The site on this SRPBCC family protein from Halobacteriales mixes greasy and charged chemistry. Exposed helical side chains such as phenylalanine, leucine and valine lie close to an arginine, a glutamate and loops carrying aspartate and histidine, so a binder has to cover nonpolar surface while accommodating polar neighbours. None of these binders has been made or assayed; all structures and binding effects are computed predictions.

Target sequence: MAPFPVLLANRARLTQGVVHEAVHDWLSGHGGFHDVRYAPSKLRREQVHAEVEPEVALDIDPELPSARLEVQFEFPENASRDYYRIQWVVPDRNYSVGWHQHDHRDDLGECHLQLDYGDEVIDVRPADFLDAHPLNVLETRLAQLPEILDGISRTEESPPRFDR

Starting minibinder: MELKLKLNLKKISDDDKEDAEFVKQFVEYVNKETKSPNFPPYQIDLLFYIMIDYFKKKGNDYFYDVIKELYAEFKKVYPYSRQ

Here is the predicted structure of the unmutated complex.
Amino acid sequence: MAPFPVLLANRARLTQGVVHEAVHDWLSGHGGFHDVRYAPSKLRREQVHAEVEPEVALDIDPELPSARLEVQFEFPENASRDYYRIQWVVPDRNYSVGWHQHDHRDDLGECHLQLDYGDEVIDVRPADFLDAHPLNVLETRLAQLPEILDGISRTEESPPRFDR
Amino acid sequence: MELKLKLNLKKISDDDKEDAEFVKQFVEYVNKETKSPNFPPYQIDLLFYIMIDYFKKKGNDYFYDVIKELYAEFKKVYPYSRQ
Repeated sequence: MAPFPVLLANRARLTQGVVHEAVHDWLSGHGGFHDVRYAPSKLRREQVHAEVEPEVALDIDPELPSARLEVQFEFPENASRDYYRIQWVVPDRNYSVGWHQHDHRDDLGECHLQLDYGDEVIDVRPADFLDAHPLNVLETRLAQLPEILDGISRTEESPPRFDR
Repeated sequence: MELKLKLNLKKISDDDKEDAEFVKQFVEYVNKETKSPNFPPYQIDLLFYIMIDYFKKKGNDYFYDVIKELYAEFKKVYPYSRQ
């Protein structure tokens, strides 16, 4: 039983589930992503995670370290905009970089690119908000990643920095 | 051109009454939203995915096909690139 007013009252959660299923299927069918999984579980589908072979997934230099892609979309019930986080995690170098709009900080604007080292925010840059279908957002951000990653310092002995 | 989805249901069994009302309410919602000045076509597109997924997982081929036909009509007016 799923009367439509109940669907609308649960729109945020139901949309997130359907979108993350579409993301999961897209990544599973795209070369260079493996071990594509829901987090925290198949029932909760709050994020989609994938292990990445950067050279295959992004068609770039094979010297990049292994990475994990973390994808989360949110559809707040009374918001005019979708929220998202698309995060590239490099565990061996203890950093991550990604686009996101955090839902408890209205003062951060619509979207930003954020570089984290461990638990610390190292740098933040403004980014355009992509007001499009979530799969179009994902494809666009993946296409932008090679330039972003090329602009991050690679020294193992210091926290990474945007050097462009 | 203004979209107006039409719902032509066959005779509905007692077991399908709630789902038929669900689909009717969905169609009324879409027709109302397409007249709004702030109409968000991609969000309606995502609602079609929810409806398709619901009937696919429930195994109701009749309503699955109904929703897919309505989605095809929606996309003729509001094409939205997906996959």

The starting design is the first baseline. Its first helix lies against the target's N-terminal residues, and its second runs along the target from L7 to E21 and reaches the loop around H133. Each mutant is made from the current baseline and compared with it. Substitutions always refer to the binder.

With F26L and L47D in place, predicted binding falls. In the baseline, binder F26 rests on target F4 and binder L47 on target R11; the mutant has no reliable pose. Aspartate might seem a natural partner for arginine, but it gives up leucine's nonpolar surface, while the other substitution removes an aromatic ring. Either or both could be responsible.

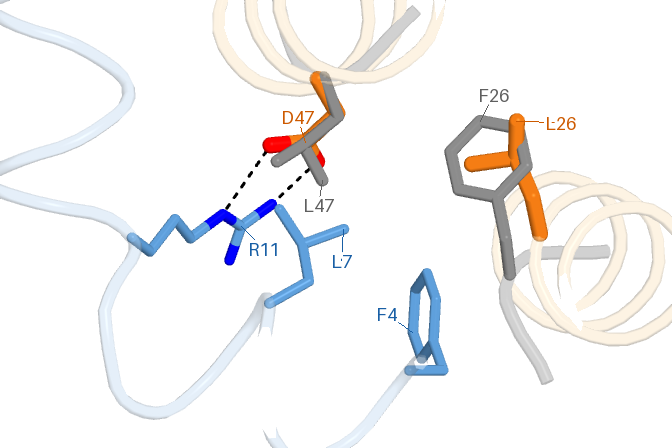
F26L and L47D near target F4, L7 and R11, with old side chains in gray, new ones in orange and target residues in blue. These views use one predicted model apiece and draw its polar contacts as dashes; the description keeps to bonds found in a majority of the models.

For Y49G, computed binding to the target is lower. The tyrosine covers target V18, and without it the model cannot place the binder with confidence. Glycine leaves no side chain for packing and tends to destabilize helices, and both effects may contribute.

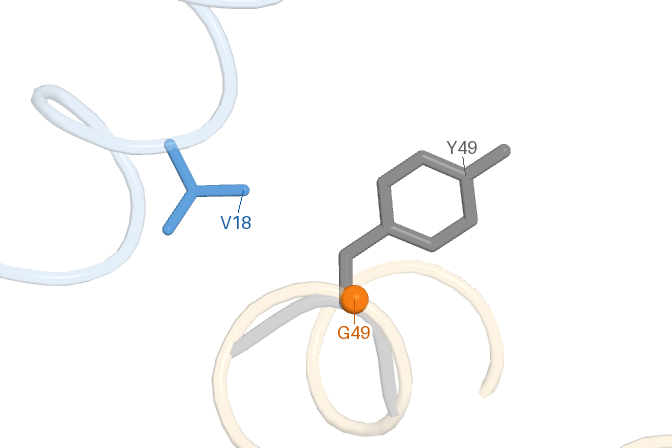
Y49G laid onto the baseline pose, beside target V18.

Y29T probably leaves the binder holding the target less tightly. Binder Y29 spans target F4 and L8, whereas the threonine mutant has an uncertain pose. A short, β-branched side chain presumably cannot reach across this nonpolar pair.

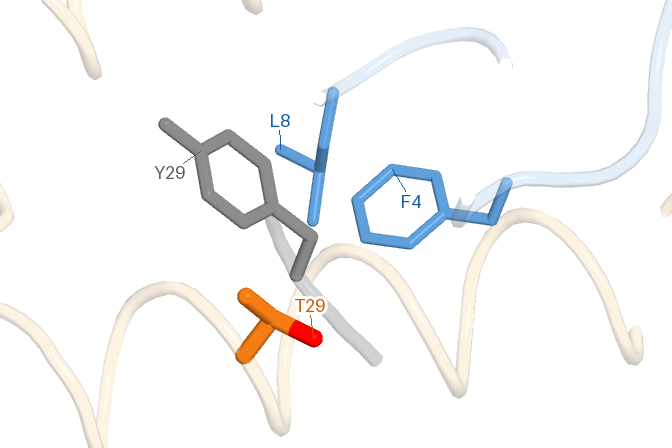
Y29T with target F4 and L8.

The binding outlook for I50D is likely very negative. Binder I50 sits among target L7, L14, T15 and V18, and no dependable pose remains once it is replaced. A carboxylate here would probably shed its water with no positive partner to compensate.

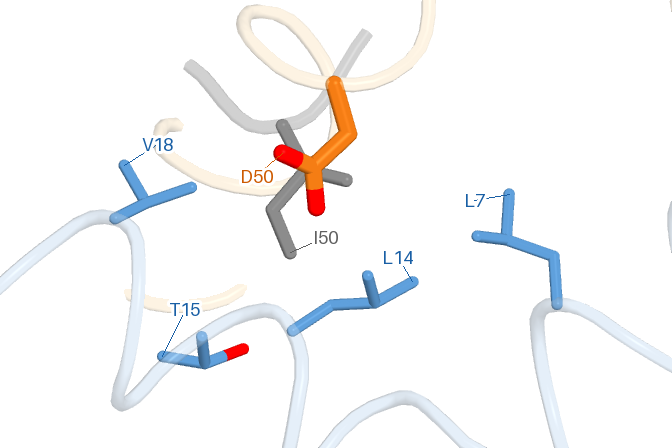
I50D among target L7, L14, T15 and V18.

With I50H in place, predicted binding drops sharply. The isoleucine's fit against the same target patch gives way to an unresolved pose. Histidine can be neutral, but its flat, polar ring seems a poor match for mostly aliphatic surroundings.

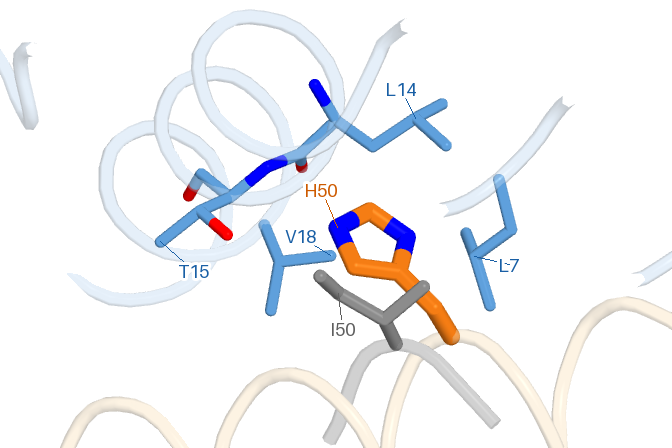
I50H among target L7, L14, T15 and V18.

For D53S with Y80W, modelled binding is about steady. Serine removes a negative charge near target E21 and only grazes that residue and V18. Tryptophan keeps the tyrosine's contact with target H133 and extends to L135 and N136. Both changes look helpful, yet together they bring no clear gain, and the baseline stays as it is.

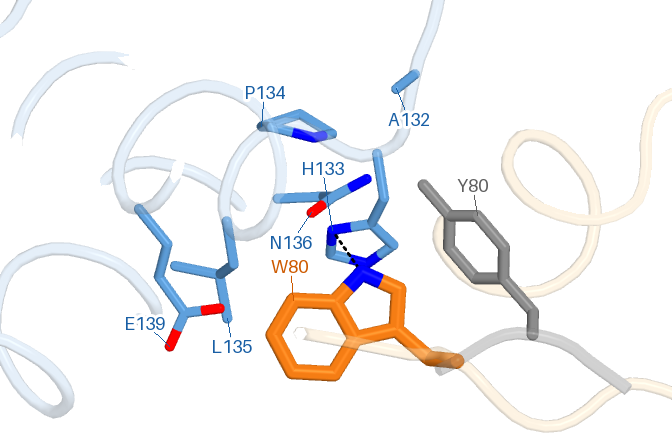
Y80W beside the target stretch from A132 to N136, with E139.

F22M probably makes the binder grip the target more tightly, and it becomes the baseline. Phenylalanine touches target A2, P3, F4 and L7, while methionine touches only F4. Elsewhere, binder L47 picks up target L8, binder Y54 shifts from target A2 to M1, and binder K57 is no longer close to the like charge of target R45. The benefit may come from this resettling, since position 22 itself loses contact.

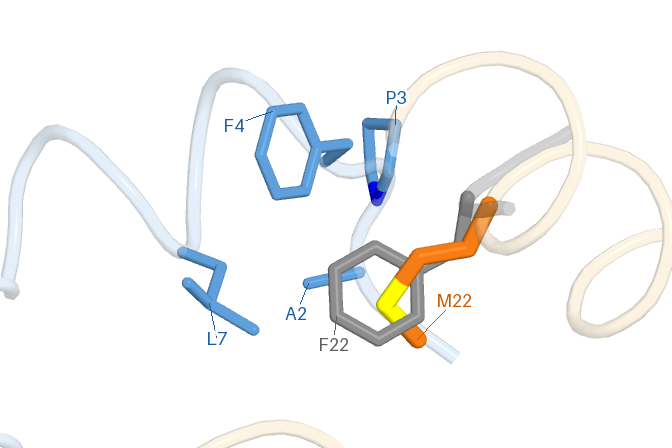
F22M with target A2, P3, F4 and L7.

M51R has a strongly negative predicted outlook for binding. Binder M51 lies against target F4, and the arginine mutant has no trustworthy pose. Both side chains are long and flexible, so the likely trouble is a bulky charged tip in a nonpolar spot.

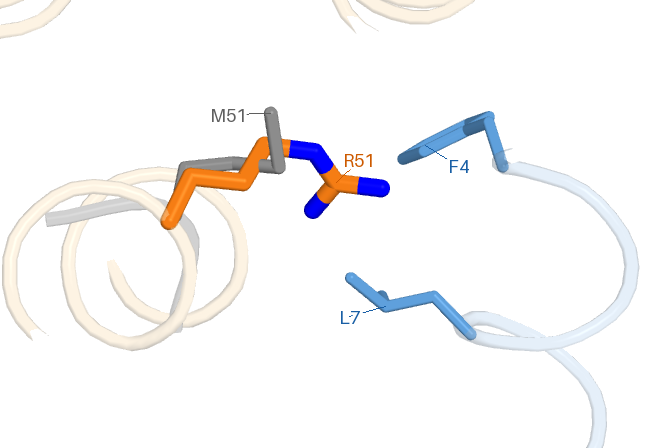
M51R laid onto the baseline pose, near target F4 and L7.

With Q43G in place, computed binding falls. Binder Q43 has a hydrogen bond to target R11 that involves the backbone, while glycine keeps no lasting target contact. Binder K57 also returns to the vicinity of target R45. Glycine still has backbone bonding groups, so it may act by loosening the helix that positions them.

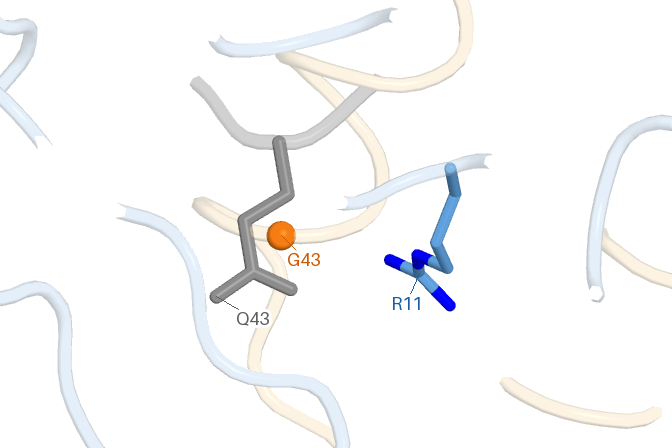
Q43G with target R11.

For M22Y, predicted binding is essentially unchanged, and methionine is retained. Tyrosine adds target M1, P3 and L7 to the F4 contact and hydrogen bonds to the backbone of target A2. Meanwhile, binder Y49 trades target V18 for P134, and binder I50 loses target T15. Gains on one helix may be offset on the other. The result also shows that an aromatic ring is acceptable at position 22.

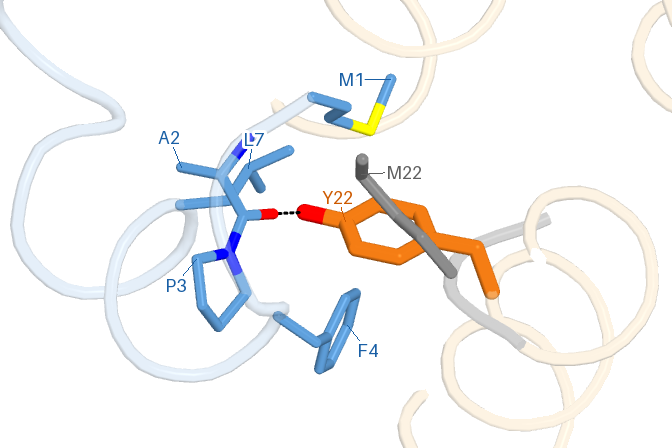
M22Y with target M1, A2, P3, F4 and L7.

F26Y probably weakens the binder's hold on the target. Either ring packs against target F4, although binder Y54 loses target M1 in the mutant. The contacts say little about the cause; one possibility is that the added hydroxyl is awkward in nonpolar surroundings.

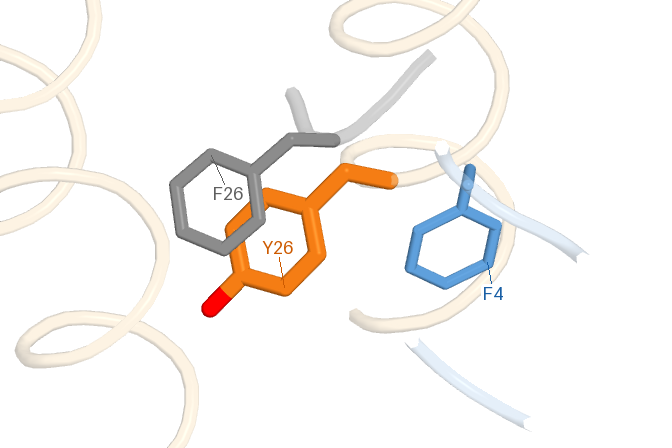
F26Y with target F4.

The binding outlook for I50W is likely much worse. Isoleucine nestles against target L7, L14, T15 and V18, but with tryptophan no convincing pose emerges. The indole is probably too large, which suggests that this position selects for shape as well as hydrophobicity.

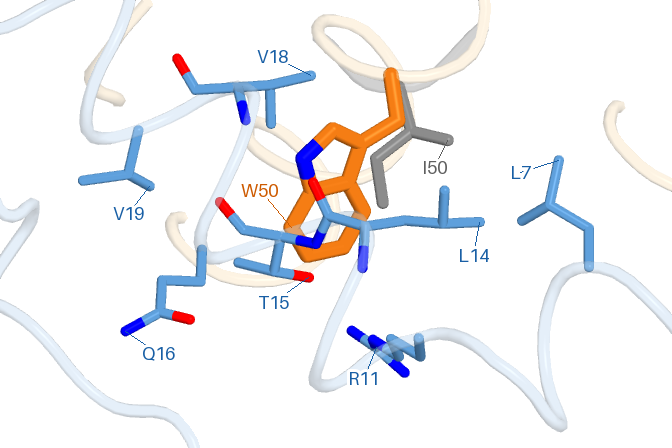
I50W laid onto the baseline pose, with target residues including L7, L14, T15 and V18.

With L46A in place, modelled binding declines. Binder L46 bridges T15 and V19 on the target helix and H133 and P134 across the site. The alanine mutant cannot be placed reliably. Alanine suits a helix, so the likelier cause is the space its methyl group leaves unfilled.

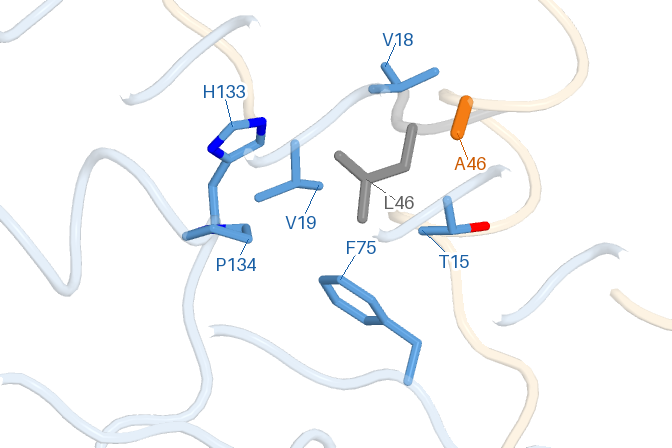
L46A with target T15, V18, V19, F75, H133 and P134.

For F26Q, predicted binding is far lower. The ring that meets target F4 is gone, and the pose becomes uncertain. Taken with the smaller loss for tyrosine, this suggests that position 26 needs a nonpolar ring and tolerates polar groups poorly.

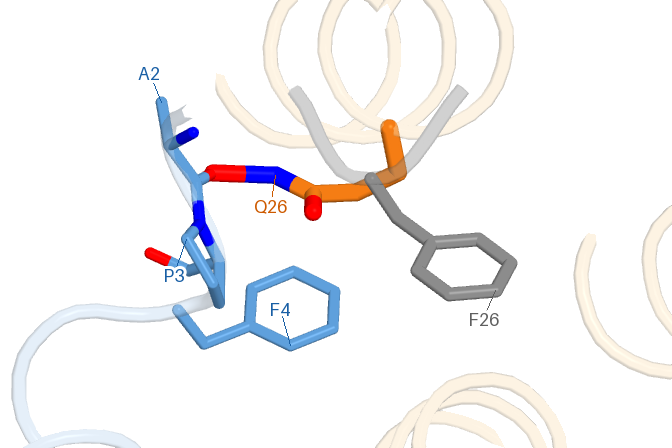
F26Q with target A2, P3 and F4.

F39K probably tightens binding, and it joins F22M in the baseline. Neither residue at this loop position makes a persistent target contact. Further away, binder Y80 gains packing on target L135 and a backbone hydrogen bond with N136, while binder Y54 loses target M1. Any benefit seems indirect, perhaps through a change in how the loop sits.

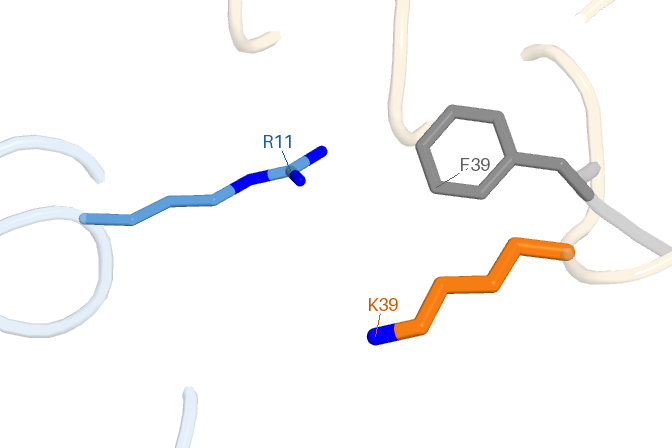
F39K, with target R11 also drawn.

The binding outlook for Y49M with I50V is likely positive, and both are kept. At this stage binder Y49 touches target V18, A22 and H133 and hydrogen bonds to the histidine; methionine keeps only V18. Valine, though smaller than isoleucine, retains target L7, L14, T15 and V18. Binder L47 gains target F4, and binder L46 loses target V19. Slimmer nonpolar side chains may let the helix seat better, but neither substitution is tested alone.

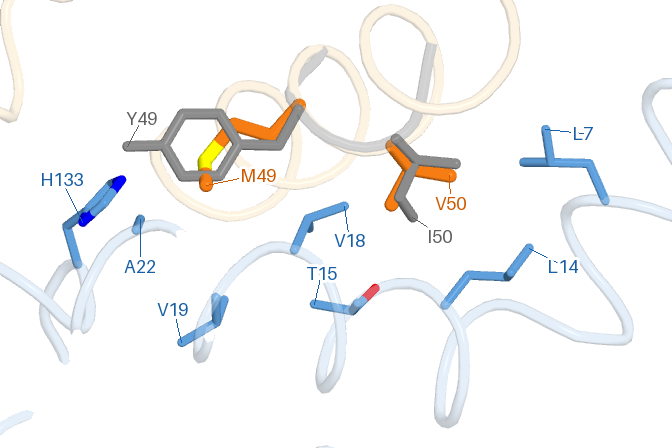
Y49M and I50V with target L7, L14, T15, V18, V19, A22 and H133.

The best design overall carries F22M, F39K, Y49M and I50V. It is predicted to bind far better than the start, and its interface is modelled with confidence.

Final sequence: MELKLKLNLKKISDDDKEDAEMVKQFVEYVNKETKSPNKPPYQIDLLFMVMIDYFKKKGNDYFYDVIKELYAEFKKVYPYSRQ

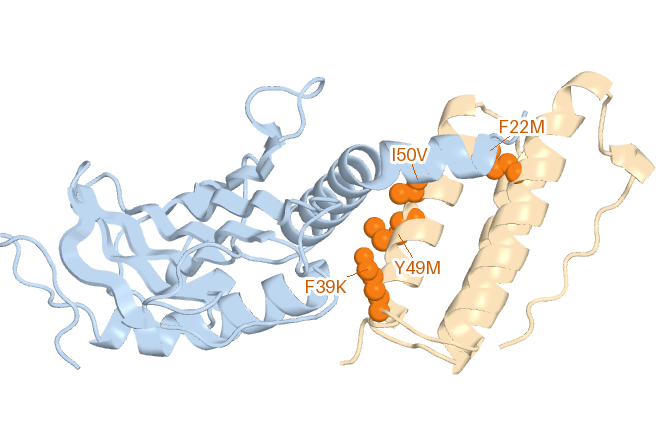
The final complex, with the target in pale blue, the binder in pale orange and the side chains that differ from the start as orange spheres.

Against this target, the predictions favor well-fitted nonpolar packing on two patches. Around target F4, L7 and L8, they favor phenylalanine at binder position 26, tyrosine at 29 and methionine at 51, with methionine or tyrosine at 22. Along target L14, T15 and V18, they favor a compact, branched aliphatic residue at 50, leucine at 46 reaching toward H133 and P134, and a substantial side chain at 49. Valine at 50 with methionine at 49 is the best pairing tried.

Polar contacts border this packing in the final model. Binder Y42 hydrogen bonds to target D82 and D131, binder D45 to target H133, and binder Y29 and Q43 to target R11, although none of these bonds is tested in isolation. In the binder's loop, lysine is preferred to phenylalanine at 39.

The predictions disfavor charge at 50 or 51, polar groups at 26, rings at 50, glycine at 43 or 49, and short side chains at 29 or 46. Extra contacts alone are a poor guide, since the favored substitutions often touch less of the target than the residues they replace.